# Design review: a minibinder against an archaeal Panacea domain protein

The target was an antitoxin SocA-like Panacea domain-containing protein from unclassified Thermoproteota, possibly a single domain of the full protein. Its binding site was a largely helical surface where nonpolar side chains lay among charged ones.

Target sequence: MARDADLSLLISTIYFSKGEIKGRKRLQKTVCILKYAHNIPFDFNFRPYFYGPYSEQLADAMNVLEAVGLVVEVEDPLPSGIIQYDYFLTKKGDKVAEDIVSKRVHDKNLLSTLKTAVAKISSLETSDLVVMAKSVIQ

Starting binder, 73 residues: MDVSDTLLFFVILFLAAEEAFPEVRRAISSAGGGSSSIRKRLRIVKEVKSVFRRRMARYGPEEQEEAIRRVEQ

Predicted complex (target, then binder):
Amino acid sequence: MARDADLSLLISTIYFSKGEIKGRKRLQKTVCILKYAHNIPFDFNFRPYFYGPYSEQLADAMNVLEAVGLVVEVEDPLPSGIIQYDYFLTKKGDKVAEDIVSKRVHDKNLLSTLKTAVAKISSLETSDLVVMAKSVIQ
Amino acid sequence: MDVSDTLLFFVILFLAAEEAFPEVRRAISSAGGGSSSIRKRLRIVKEVKSVFRRRMARYGPEEQEEAIRRVEQ
């Protein structure tokens, strides 16, 4: 099971992304870029794959957050006919994340860096994030 | 640190897992033995509880109660 620090950073990432991240691919590339380009101290190992870097540890961490009811994965049928899976903080997850970022993380520079980086990443298309993620792990 | 902010997040996860456990049990009963996804959720909830208890075993009862109290506020 992932470290508690990784889970805390992960739920904070979703919180700063307005409580949602639309797509498993987007989640993977987002965290990869945060780790390697913005020095966010995730301990997830990313492997290079044809479709971009991927971490099974990150996927497992999301399964934990879902299992305990802090995050929900929702089916999102796209116009292409492909089903995307989107992540949302639940009401409980939102309250937990708010408590973490306001009270429990002492490194305020880390929080500021994370918030700013997530805002920047959130403005980009998933295809741009794939290219960026491939670049930062090389 | 004995009762760090990091440990307090594990307390949060444990309390969330305790709340989720009855829901998972009910879902298994309704599905007549449970689907693979419901059984996976049960394994994860049990793992969260097990990890929490193992981590908390390093601390005395007073420290454990304080950590829970801080989270429940």

Two binder helices met this site. On helix 1, F9 lay against target D4, L7, S8 and I100, I12 against target V96, and A16 against target V68, with polar contacts on either side. Helix 2 covered target N63, V64 and A67 and ran on to target M1 and D4.

All structures and binding outcomes described here were computed, and none came from an experiment. Each candidate was made by mutating the template, meaning the best binder up to that point, and was compared with it.

## The margins of the interface

Candidate 1, A17T/K40P, changed two marginal residues: A17 on helix 1 grazed target V68, and K40 on helix 2 grazed target N63. The prediction was a large regression from the template. No reliable bound arrangement emerged. Proline lacks the backbone NH that a helix uses for hydrogen bonding and may have disrupted helix 2, although A17T could also have contributed.

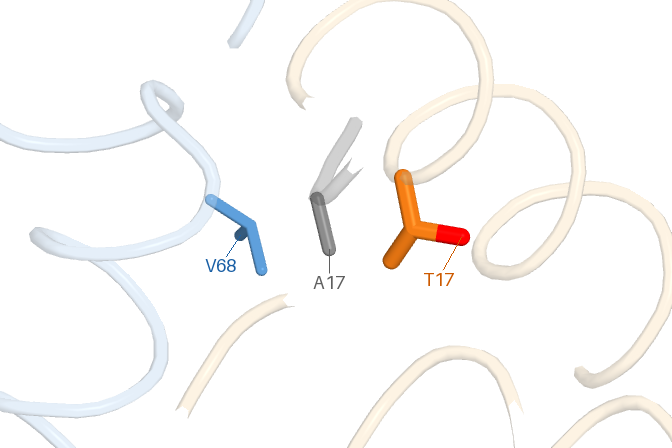
Binder mutation A17T beside target V68, with the old side chain in gray, the new one in orange and the target in blue. Here and below, any dashes link polar atoms that lie close in one sampled model; the text goes by what most predictions agree on, which may be fewer bonds.

Candidate 2 was D5Q/L7Y/A20M/R70Y. On helix 1, D5 hydrogen-bonded to target H106, L7 had no steady partner, and A20 brushed target A67 and V68, while R70 on helix 3 just reached target R104. The predicted outcome was a loss of affinity. The binder shifted, setting M20 against target V68 and Y70 against target R104, with Y7 skimming target D4. Binder Q5 made no hydrogen bond, a loss that the added packing may have failed to repay.

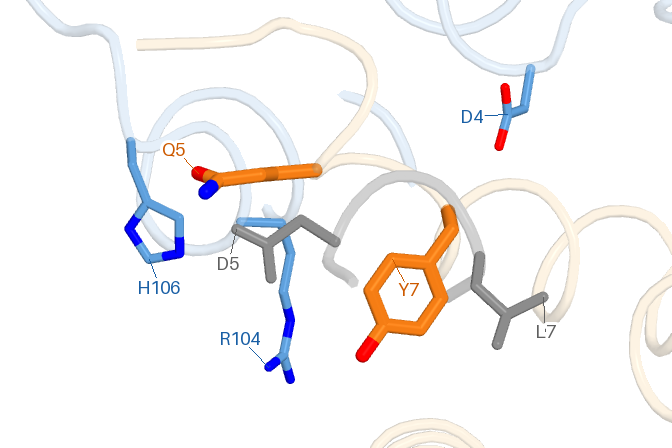
Binder mutations D5Q/L7Y with target D4, R104 and H106.

## The inner face of helix 1

Candidate 3, T6I/F10L, replaced T6, which lightly touched target D4, and F10, which rested on target M1 and D4. When the pair was introduced, predicted binding was greatly weakened. The binder could not be placed with confidence. Leucine may have been a poor substitute for the broad aromatic ring, or isoleucine a poor neighbor for the target's carboxylate.

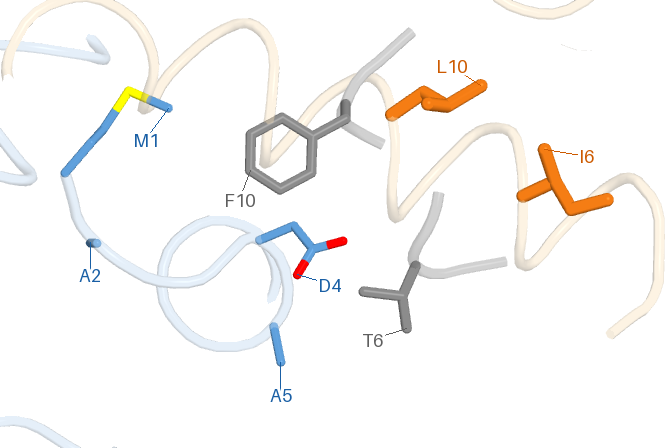
Binder mutations T6I/F10L laid onto the template's pose, with target M1, A2, D4 and A5.

Candidate 4, L13V/A17F/K40R/R70Q, altered only glancing contacts: L13 with target L7, V68 and L70, A17 with target V68, K40 with target N63, and R70 with target R104. In this variant, the modelled interaction was much weaker. There was no dependable pose to explain why. Valine is shorter than leucine and less suited to a helix, and phenylalanine may have needed more room than position 17 offered.

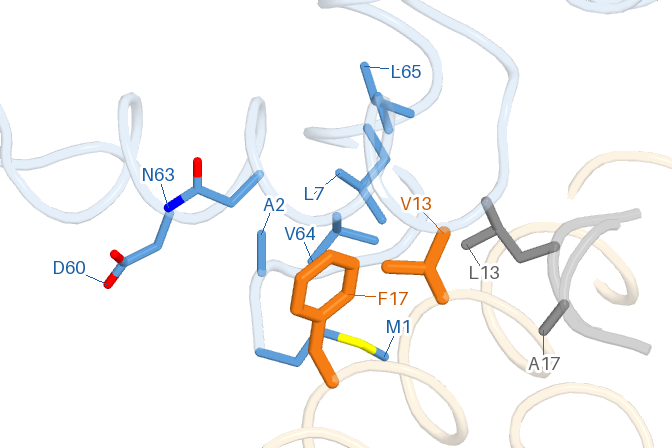
Binder mutations L13V/A17F laid onto the template's pose, with target residues including L7, N63 and V64.

Candidate 5, T6V/L13N, changed the threonine near target D4 and the leucine bordering target L7, V68 and L70. It was computed to be a severe step back from the template, with no well-defined complex. Asparagine would have presented an amide to nonpolar side chains that could not replace its hydrogen bonds to water. That was a plausible cause, though T6V was not tested separately.

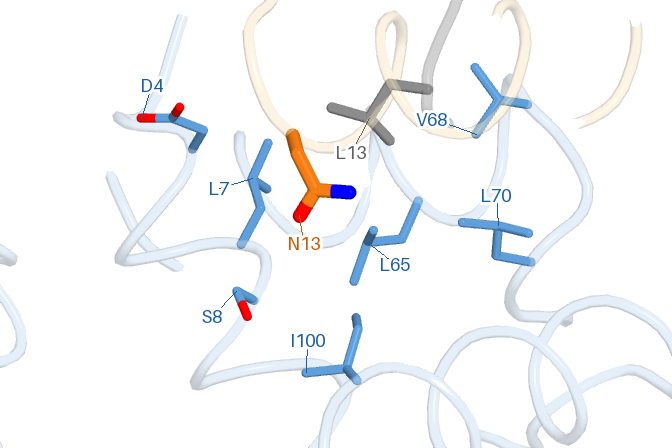
Binder mutation L13N laid onto the template's pose, with target residues including L7, V68 and L70.

## The ends of helix 2

Candidate 6 was S4P/S37K/R41L/F52Y. R41 on helix 2 lay against target A67 and hydrogen-bonded to its backbone, whereas S4 in a loop and S37 and F52 on helix 2 had no steady target contact. The predicted outcome was a large gain of affinity, and this candidate became the template.

Binder K37 formed salt bridges with target E66 and E73. Farther along the helix, Y52 packed against target M1 and D4 and hydrogen-bonded to the latter, which a phenylalanine side chain could not do. L41 kept the packing on target A67 without the hydrogen bond, and P4 stayed out of the interface. Binder E47 also gained contact with target M1, and binder V48 with target V68. The new polar contacts probably secured helix 2 at both ends, but no single mutation could be credited.

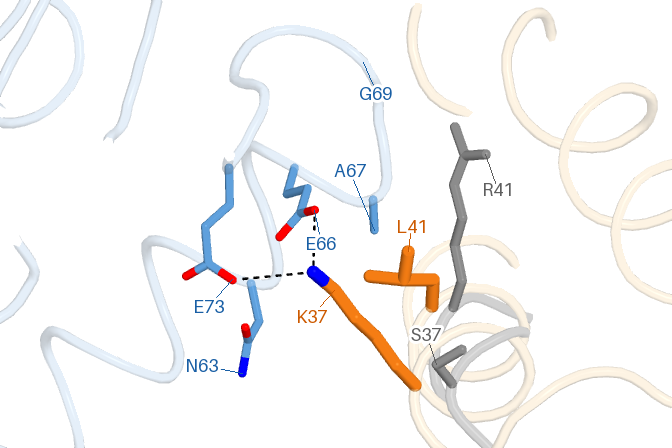
Binder mutations S37K/R41L with target N63, E66, A67, G69 and E73.

## Nonpolar packing along helix 1

Candidate 7 was F9L/A16V/V24T/R70Y. F9 sat among target D4, L7, S8 and I100, A16 rested on target V68, V24 grazed target A67, and R70 now had no steady partner. With these mutations in the template, expected binding was greatly weakened. Binder L9 kept target D4 and S8 and reached V105, but lost L7 and I100. Binder V16 added target L70, and binder Y70 and L8 met target K103. These additions apparently did not compensate, perhaps because the ring at position 9 had filled its nonpolar site more fully.

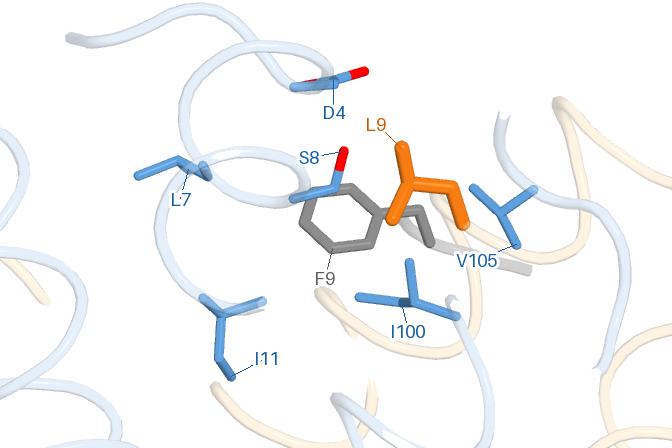
Binder mutation F9L with target D4, L7, S8, I11, I100 and V105.

Candidate 8, A20R/K40W, enlarged A20, which in this template packed against target V68, and K40, which brushed target N63. The modelled interaction was much weaker in this variant. R20 kept target V68 and hydrogen-bonded to the backbone of target A67, while W40 lay on target N63. However, binder A16 left target V68 and binder K37 lost its salt bridges, suggesting that the bulkier side chains displaced more useful contacts.

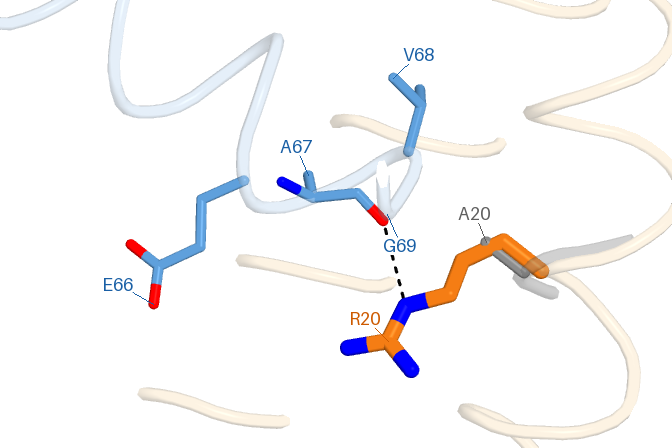
Binder mutation A20R with target E66, A67, V68 and G69.

## The salt bridges and the surface between them

Candidate 9 was E19M/K37R/I44E/R55Q. Binder E19 formed a salt bridge with target K92, K37 with target E66 and E73, and R55 with target D4, while I44 covered target N63, V64 and A67. The prediction was a steep regression, and no credible pose remained. Removing the charges at 19 and 55 ruled out their salt bridges, and glutamate at 44 would have put a charge against a mostly nonpolar surface. Either effect could have been costly.

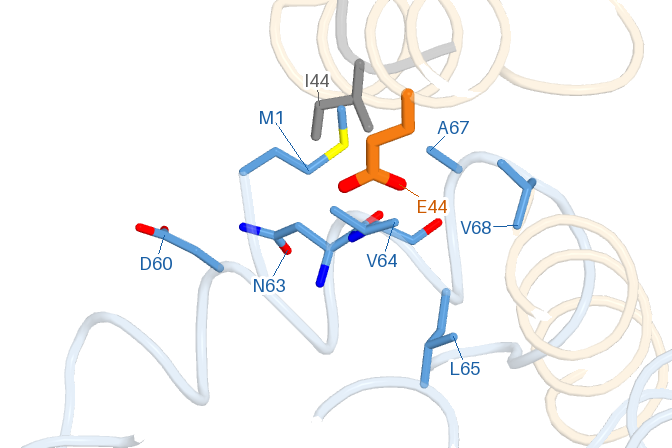
Binder mutation I44E laid onto the template's pose, with target residues including N63, V64 and A67.

Candidate 10, E19W/K37I, put hydrophobic side chains in place of the partners of target K92 and of target E66 and E73. Its predicted outcome was a large loss of affinity. The binder had no settled position. Neither replacement could pair with a charge, so the result suggested that at least one of these charged sites mattered.

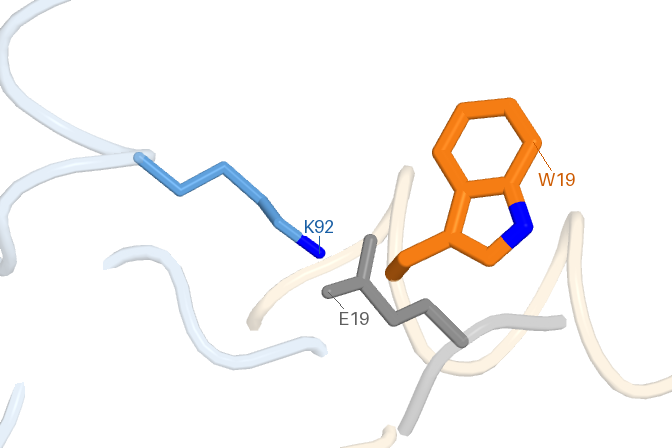
Binder mutation E19W laid onto the template's pose, with target K92.

Candidate 11, V48A/R55L, changed two helix 2 residues: V48 lay on target M1 and V68, and R55 paired with target D4. When both mutations were introduced, computed binding was sharply weakened, and the complex became uncertain. Alanine may have left a gap in the packing, while leucine could not replace arginine's charge.

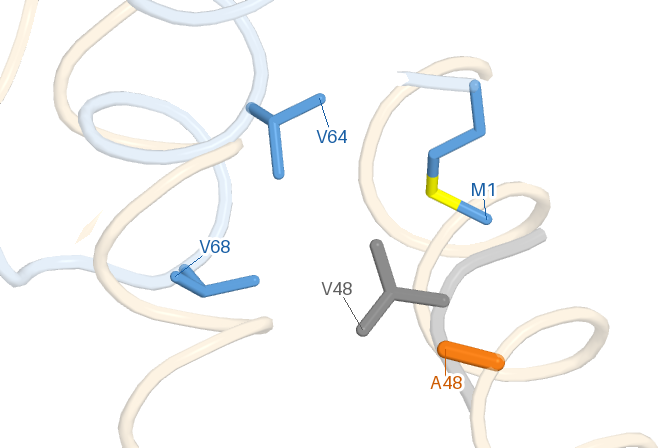
Binder mutation V48A laid onto the template's pose, with target M1, V64 and V68.

Candidate 12, L13V/A20L, shortened the residue skimming target L7, V68 and L70 and enlarged the one resting on target V68. In this variant, the predicted interaction was greatly weakened, with no trustworthy pose. The result agreed with earlier losses involving valine at 13 or a larger residue at 20, though it could not separate lost reach from crowding.

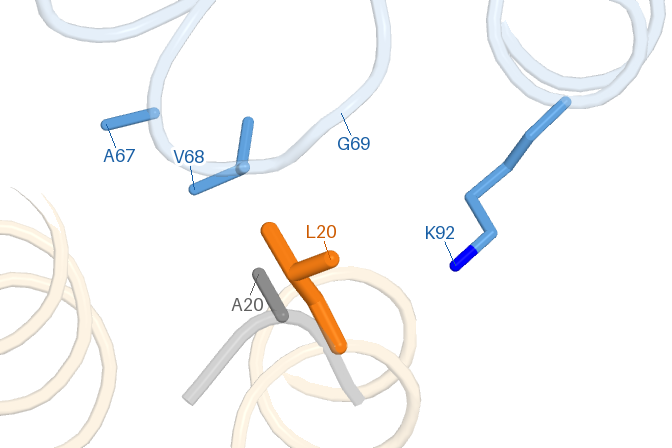
Binder mutation A20L with target A67, V68, G69 and K92.

## Around the target's N-terminus

Candidate 13, K40N/R55L, replaced the lysine grazing target N63 and the arginine paired with target D4. It was predicted to fall far behind the template. N40 still grazed target N63, but L55 had no steady partner, and binder Y52 lost both its hydrogen bond and its packing with target D4. Binder T6 took up a hydrogen bond to that aspartate, and binder F10 regained target M1. Since contact at position 40 hardly changed, losing the arginine seemed the likelier cause.

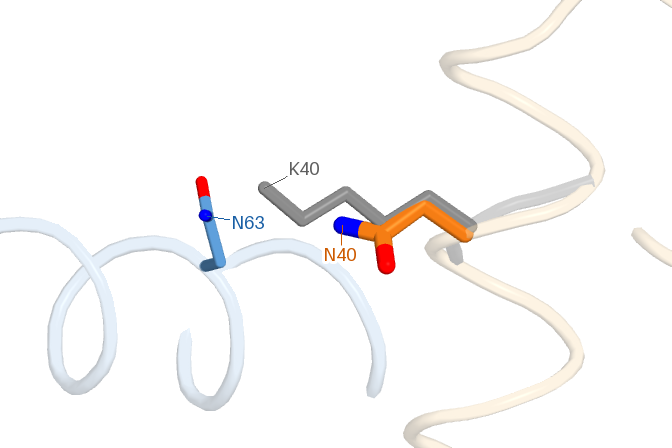
Binder mutation K40N beside target N63.

Candidate 14, F10D/A16G, changed the helix 1 residues resting on target D4 and V68, respectively. The predicted outcome was a heavy loss of affinity. The binder moved, leaving D10 loosely near target K92 and V96 and G16 without a partner. Binder F9 lost target S8 and I100, and binder A20 lost target V68. The new aspartate may have been repelled by target D4, while glycine removed a packing methyl group and probably loosened the helix.

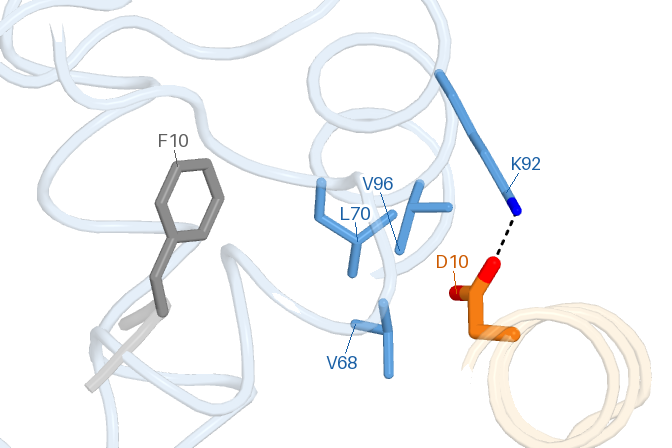
Binder mutation F10D, with the template laid onto the new pose, beside target V68, L70, K92 and V96.

Candidate 15 was F10Y/L41P/V51D/Y52W. F10 contacted target D4, L41 target A67, and V51 target M1, while Y52 touched target M1 and hydrogen-bonded to target D4. Once these mutations were introduced, modelled binding was far weaker. No clear pose was obtained. Likely liabilities included a proline within helix 2, a charge beside the target's methionine, and the loss of the hydroxyl at position 52.

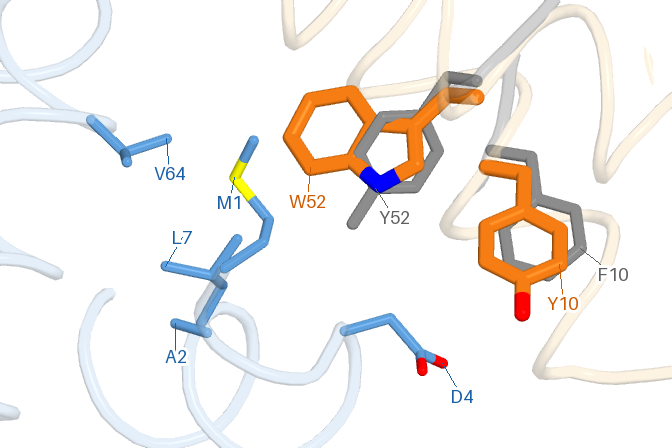
Binder mutations F10Y/Y52W with target M1, A2, D4, L7 and V64.

Candidate 16 was F9T/E47P/V51A/R70E. F9 lay against target D4, L7, S8 and I100, E47 and V51 both touched target M1, and R70 had no steady contact. The computed interaction was severely weakened in this variant, and its placement was unreliable. Smaller side chains at 9 and 51 probably sacrificed packing, and proline may again have distorted helix 2.

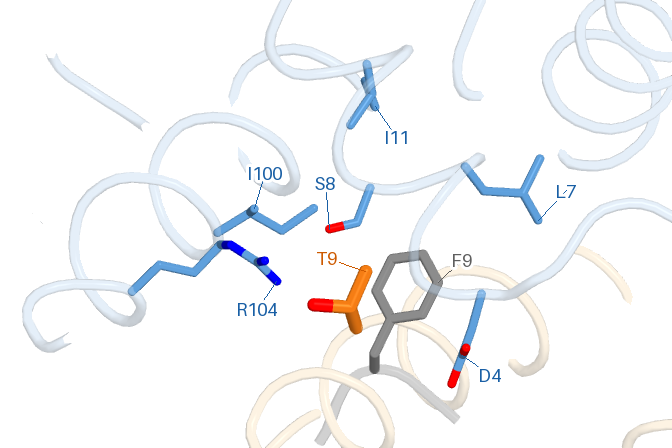
Binder mutation F9T with target D4, L7, S8, I11, I100 and R104.

## The patch around target V68

Candidate 17, L13M/A16S, changed the leucine in light contact with target L7, V68 and L70 and the alanine on target V68. The prediction was an improvement on the template, and both mutations were kept. M13 retained the light contacts and also brushed target V64, S16 stayed against target V68, and binder E47 lost target M1. Flexible, unbranched methionine may have fitted the patch better while serine remained small enough for its place, but these modest contact changes did not fully explain the gain.

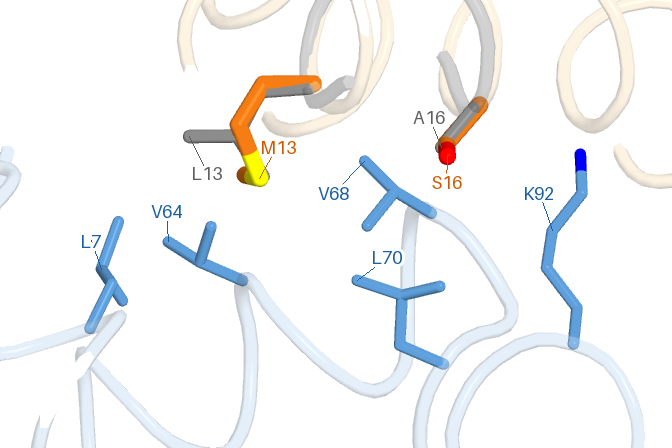
Binder mutations L13M/A16S with target L7, V64, V68, L70 and K92.

## The interface as a whole

Candidate 17 was the best design overall. It carried S4P/L13M/A16S/S37K/R41L/F52Y and was predicted to bind far better than the starting binder, with a confidently modelled interface.

Final sequence: MDVPDTLLFFVIMFLSAEEAFPEVRRAISSAGGGSSKIRKLLRIVKEVKSVYRRRMARYGPEEQEEAIRRVEQ

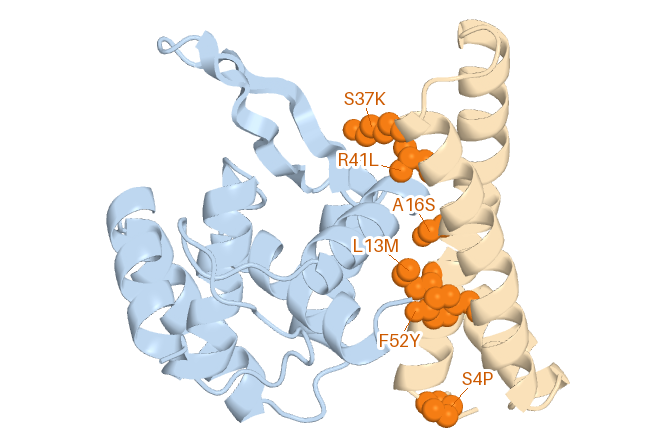
The whole final complex, with the target in pale blue, the binder in pale orange and the side chains that differ from the start as orange spheres.

The predictions favored a nonpolar center held between polar anchors, although mutations always came in groups and each positional preference remained an inference. At the center, they favored binder phenylalanines at 9 and 10 and aliphatic side chains at 41, 44, 45, 48 and 51, the latter covering target V64, A67, V68 and M1. Near target V68, they preferred methionine or leucine at binder position 13, serine or alanine at 16, and alanine at 17 and 20.

The favored anchors were binder D5 against target H106, E19 against target K92, K37 against target E66 and E73, and Y52 with R55 against target D4. Candidates fared worse in the predictions when they neutralized these charges, put acidic groups into the nonpolar center, shrank the aromatic residues, added bulk beside target V68, or placed proline or glycine within the contacting helices.